# Shaping a minibinder for a sliding clamp protein

The target was a DNA polymerase III beta sliding clamp C-terminal domain-containing protein from Actinomycetota.

Target sequence: MLFSRLIEGQFPSWRQLVPESFEHEVRLPREELVEVARRISQLAQRNAPLRFAFSEGELTVAAETPEVGDASEALPAPYSGEPLEIAFNPQFLIEGLESVDGDELAVKLSSPLRPGLLQPVGREDFSYLVMPIRLNV

Starting binder: SIERYPFKVDGKTYILEFDEENAPEYGIFIADTSEDYANGNFIIAIMKGDTPLDAMKKFAKSKGWDPDKIILLN

This is the structural model for those sequences.
Amino acid sequence: MLFSRLIEGQFPSWRQLVPESFEHEVRLPREELVEVARRISQLAQRNAPLRFAFSEGELTVAAETPEVGDASEALPAPYSGEPLEIAFNPQFLIEGLESVDGDELAVKLSSPLRPGLLQPVGREDFSYLVMPIRLNV
Amino acid sequence: SIERYPFKVDGKTYILEFDEENAPEYGIFIADTSEDYANGNFIIAIMKGDTPLDAMKKFAKSKGWDPDKIILLN
């Protein structure tokens, strides 16, 4: 019955959440990104956002640890432009990454407060829209 | 009009949203708890399908689950 009440509640339509365009599309090796996200998420404090920090030629995946400081790991990424950092729920992000089929994944982004889109490269029959987390401060 | 279909597969409940204006695309909301749904803490699988049930089956298949084990909820 919880889902019956949720269905009757005020959801935004899924279509309204999809950005009309994405300023950035970064193609990444899917398996490597999944493994990095899993490693960082396992080191992270419970419920810590998984931060994707893009800079020229690079993506750094980071999260706050229970101890002092952050866990982070970088991988090459074909990113150009101003640095962009966007945070996600780690379990939802990893679910999206694991569900996207194929060797290569397109990560489509616009801004830190807008949803990102995960798509298999070369297919348009499904995508995963991932909601950002607003970082504190 | 917007229609929402709760369904279960692999022991977890999902919500598919259909609107004729968006056909043949469907959104499937994925979260862990009702509070996650209410707080906007979810992911959306955007699936193409011929019918709501077809889209649900493709979603299950993308997860490696048996598409014939979907249970529609009311």

All structures and binding changes described here were computed predictions, not measurements.

## 1. Y37→M, I46→Q

Binder Y37, in the first helix, touched target F3, L6 and F11. I46, in the binder's fourth strand, met target W14 and paired backbones with S127. The replacements left the predicted hold far looser, so the starting design remained the current lead. M37 reached only target P12, while Q46 lost W14 and paired with D125 instead. Lost hydrophobic contact was the likely cost.

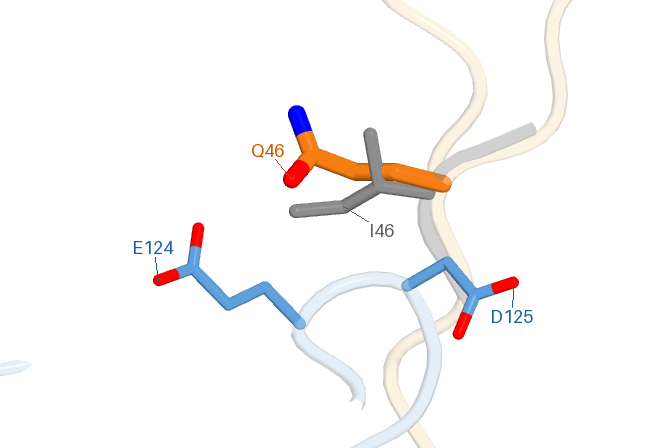
I46→Q near target E124 and D125, with the old binder overlaid on the new pose (old side chain gray, new orange, target blue). Here and below, any dashes link polar atoms that lie close in one sampled model; a bond that most other predictions lack is treated as absent in the text.

## 2. Y37→F, I43→M, A45→Q, K63→N

Alongside Y37's contacts, binder I43 touched target F92, Y128 and V130, A45 touched Y128, and K63 formed a salt bridge with E95. This mutant was expected to bind less avidly than the lead. F37 kept only target F11 and N63 lost the bridge, which apparently outweighed Q45's new hydrogen bond to Y128.

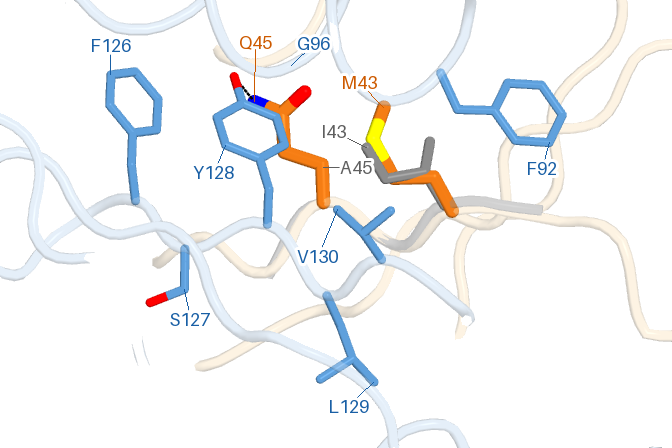
I43→M and A45→Q beside target F92, Y128 and V130.

## 3. Y37→A, F42→E

Binder Y37 lay against the target's F3, L6 and F11, and loop residue F42 against L17 and M131. The model estimated that the replacements greatly diminished binding. A37 made no steady contact, E42 retained only target M131, and the pose shifted. Removing both rings probably deprived the binder of hydrophobic anchors.

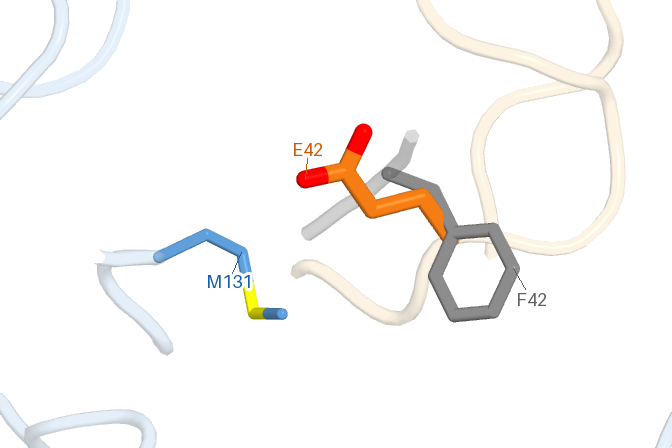
F42→E near target M131, with the old binder overlaid on the new pose.

## 4. N22→D, I43→A

Binder loop residue N22 touched target W14 and R15, while I43 faced F92, Y128 and V130. The prediction placed this mutant above the lead, and both replacements were carried forward. D22 added a salt bridge to target R15. A43 kept F92 and Y128, and binder F42 gained a backbone hydrogen bond to target M131. Charge pairing, a closer-fitting strand or both may have helped.

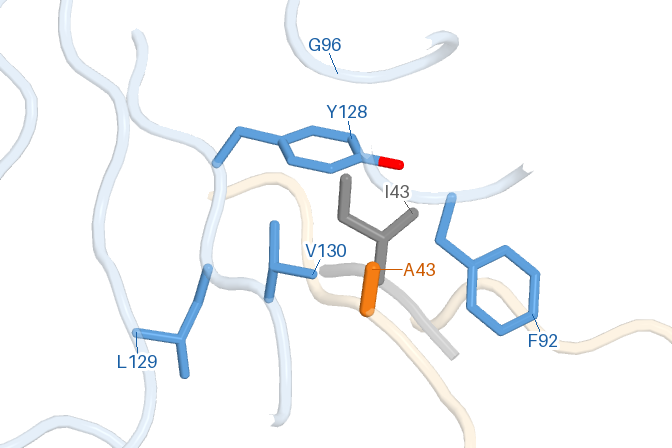
I43→A facing target F92, Y128 and V130.

## 5. E17→K, Y26→W, F42→I, M47→G

Binder E17 hydrogen-bonded to target S13 and W14, and Y26 grazed W14. F42 touched target F11, L17 and M131, and M47 touched F126. With these replacements, the modelled complex was less stable. K17 lost those hydrogen bonds, I42 kept only its backbone bond, and W26 and G47 merely brushed the target, suggesting several losses with little compensation.

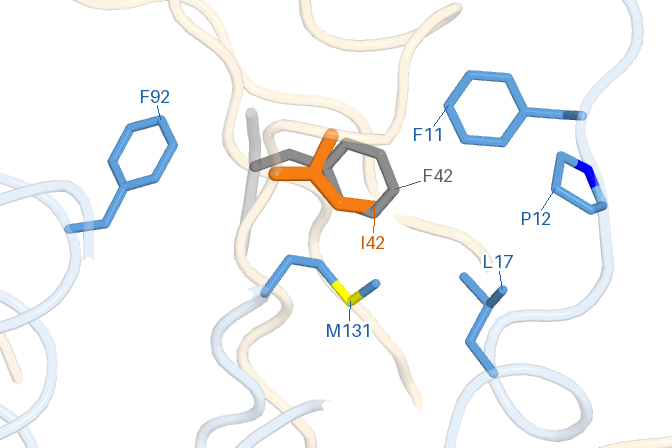
F42→I near target F11, L17 and M131.

## 6. A43→G, K63→L

Binder A43 rested on target F92 and Y128, and K63, in the second helix, paired with target E95. Predicted binding moved downward. G43 scarcely reached the rings, and L63 had no steady partner. The lost methyl group, glycine's flexibility in a strand and the missing charge were all plausible causes.

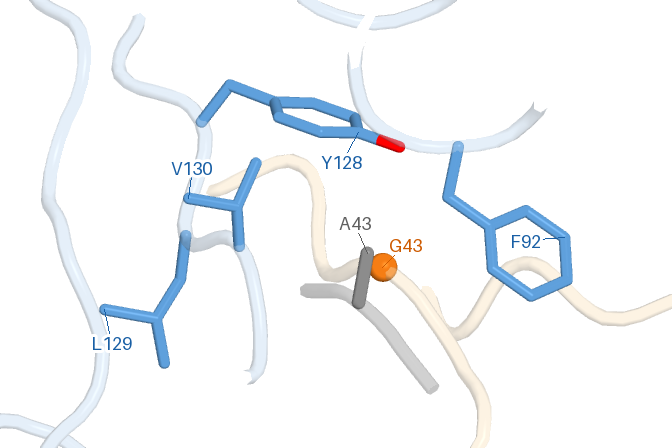
A43→G beside target F92 and Y128.

## 7. D22→E, A43→L

Binder D22 bridged to target R15, and A43 met F92 and Y128. Lengthening both loosened the computed hold. E22 preserved the bridge, but the pose shifted and L43 lay against target W14, L17 and L129. Leucine may have fitted poorly where alanine had sat.

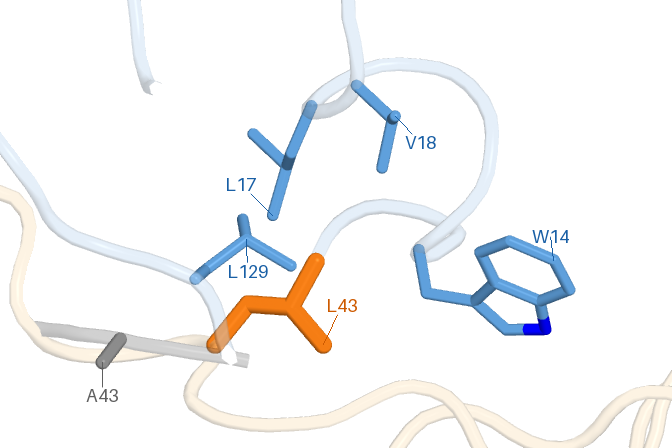
A43→L near target W14, L17 and L129, with the old binder overlaid on the new pose.

## 8. E17→D, F29→M

On the binder's second and third strands, E17 bonded to target S13 and W14, and F29 touched F11 and W14. The mutant was predicted to bind about as well as the lead, which was retained. D17 still bonded to target W14 and M29 still met F11, perhaps preserving enough of each role.

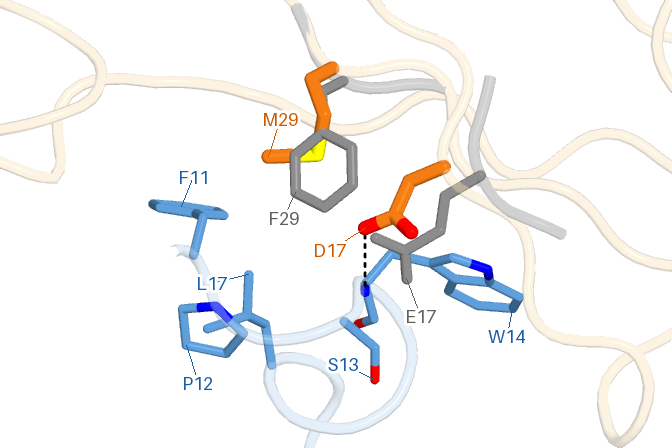
E17→D and F29→M near target F11, S13 and W14.

## 9. E17→K, A43→M

Binder E17 engaged target S13 and W14, and A43 engaged F92 and Y128. The model estimated that the replacements diminished binding. K17 bonded instead to the backbone of target F11 and P12. M43 reached further across the target, but binder I44 lost target L17, so the added bulk may have disturbed the strand.

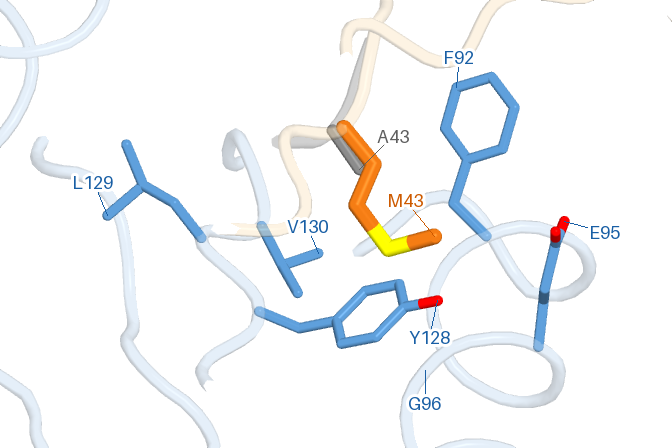
A43→M among target F92, E95, Y128 and V130.

## 10. D36→L, A45→T

Binder D36, in the first helix, had no steady contact, and A45 touched target F126. The prediction put this mutant roughly level with the lead, and it was not kept. T45 retained F126 and L36 gained target F92, but the pose shifted and binder F29 lost target W14. Gains and losses may have cancelled.

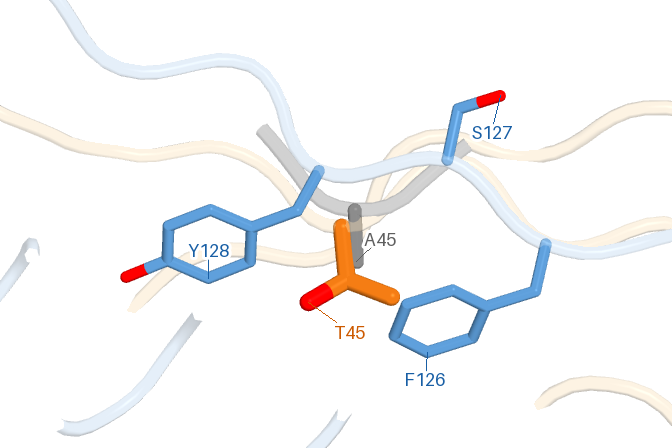
A45→T beside target F126, S127 and Y128.

## 11. K12→E, A31→M, F42→R, K48→E

Binder K12 paired with target E95, K48 lay against E124 and D125, A31 grazed F3 and F92, and F42 covered F11, L17 and M131. The resulting complex was predicted to be less stable. M31 gained target L6, but E12 lost E95, E48 lost E124, and R42 kept only its backbone bond. Acids facing acids, and a charge in a nonpolar site, were probably unfavorable.

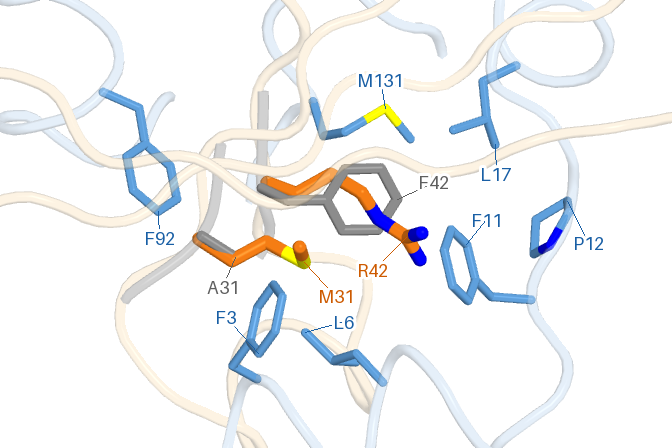
F42→R and A31→M near target L6, F11, L17 and M131.

## 12. A38→L, F42→L

Binder A38, in the first helix, lacked a steady partner, while F42 touched target F11, L17 and M131. Predicted binding moved upward, making this the current lead. L38 reached target M131, and L42 kept F11, M131 and the backbone bond. The leucines may together have covered this nonpolar surface better.

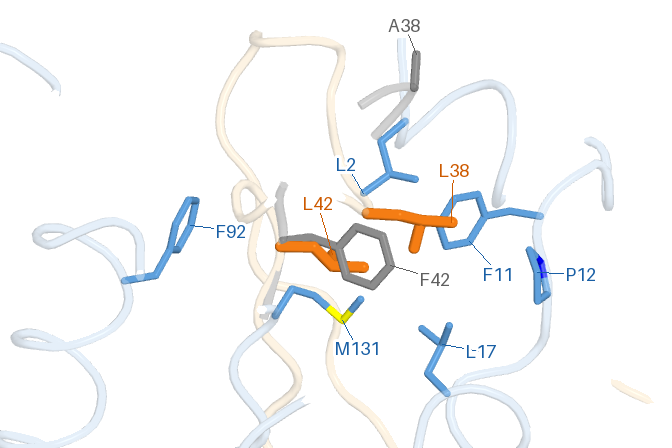
F42→L and A38→L around target F11 and M131.

## 13. E17→K, F29→Y, D32→E, L38→F

Binder E17 contacted target S13 and W14, F29 touched L6, F11 and W14, D32 touched F92, and L38 touched M131. The replacements left the modelled hold looser. E32 kept F92 and Y29 added hydrogen bonds to the target backbone, but K17 left W14 and F38 traded M131 for L6. Those departures possibly dominated.

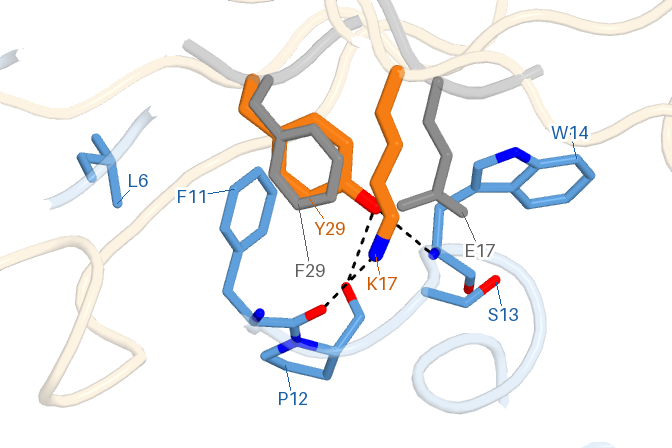
F29→Y and E17→K near target F11, P12 and W14.

## 14. R4→Y, A31→L

Binder R4, in the first strand, hydrogen-bonded to the backbone of target L6 and F11, while A31 skimmed L2 and F92. This mutant was expected to bind less avidly than the lead. Y4 made no steady contact and L31 remained marginal. Tyrosine probably could not reproduce arginine's flexible reach to backbone carbonyls.

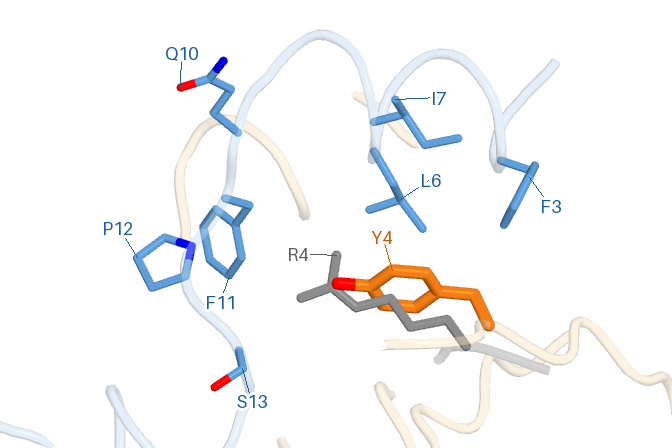
R4→Y near target L6, I7 and F11.

## 15. L42→P, I44→A, M47→F, G49→A

Binder L42 paired backbones with target M131, I44 nestled among W14, L17 and L129, and M47 touched F126. Binder G49 had no steady contact. The model estimated sharply diminished binding. P42, lacking an amide hydrogen, lost the backbone bond, and A44 lost target W14 and L17. These were the likelier causes, since F47 and A49 changed no partners.

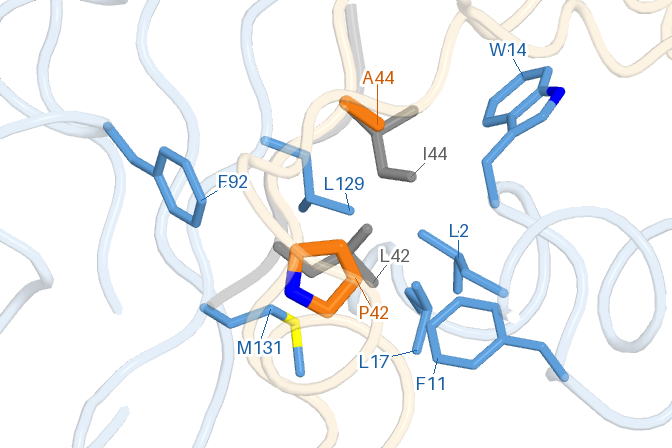
I44→A and L42→P near target W14, L17, L129 and M131.

## 16. E25→F, D32→N, S34→E, G40→L

Binder E25 touched target W14 and bridged to R15, D32 touched F92, and G40 paired backbones with P132. Binder S34 had no steady partner. The prediction placed this mutant above the lead, and it was kept. F25 retained W14 without the bridge, N32 hydrogen-bonded to target Q91, E34 bridged to R5, and L40 traded P132 for F11 and L17. Together, the new contacts apparently outweighed the losses.

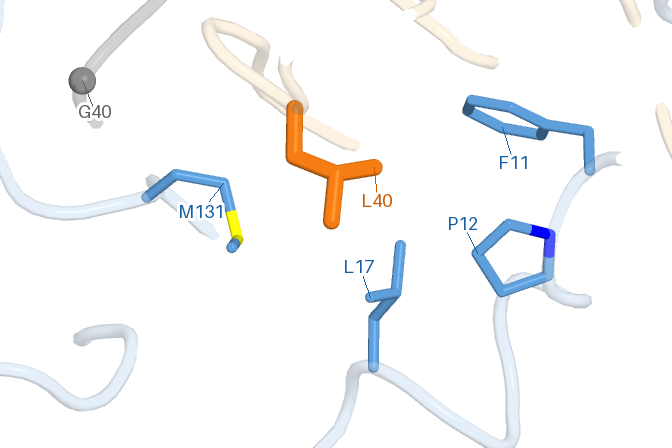
G40→L near target F11 and L17, with the old binder overlaid on the new pose.

## The final design

Mutant 16 was the best overall, with predicted binding far better than at the start. It carried N22→D, E25→F, D32→N, S34→E, A38→L, G40→L, F42→L and I43→A.

Final binder: SIERYPFKVDGKTYILEFDEEDAPFYGIFIANTEEDYLNLNLAIAIMKGDTPLDAMKKFAKSKGWDPDKIILLN

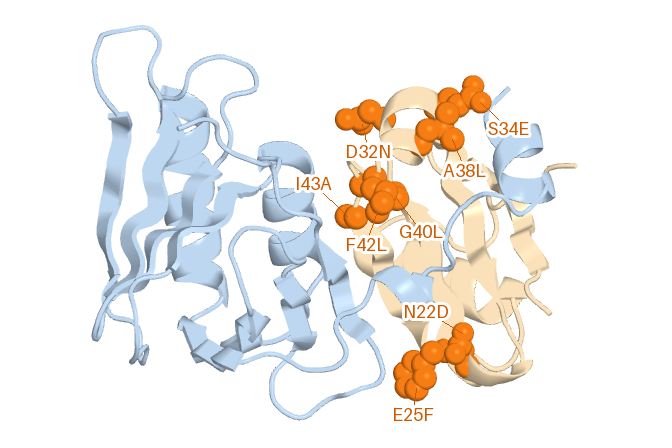
The final complex, with the target pale blue, the binder pale orange and side chains differing from the start as orange spheres.

## What the target wanted

Replacements always came in groups, so single-position preferences remained inferences. The predictions favored backbone pairing of binder positions 42, 44, 46 and 48 with target M131, L129, S127 and D125. They favored isoleucines at 44 and 46 against target W14, a small alanine at 43 against F92 and Y128, tyrosine at 37, and leucines at 38, 40 and 42.

Around this nonpolar core, the favored binder had arginine at 4 and an acid at 17 to bond with the target backbone, acids at 22 and 34 opposite target R15 and R5, and lysines at 48 and 63 near target D125 and E95.

The predictions disfavored binders that replaced Y37, shrank I44, made 46 polar, or carried lysine at 17, glycine or a bulky residue at 43, or a charge, isoleucine or proline at 42.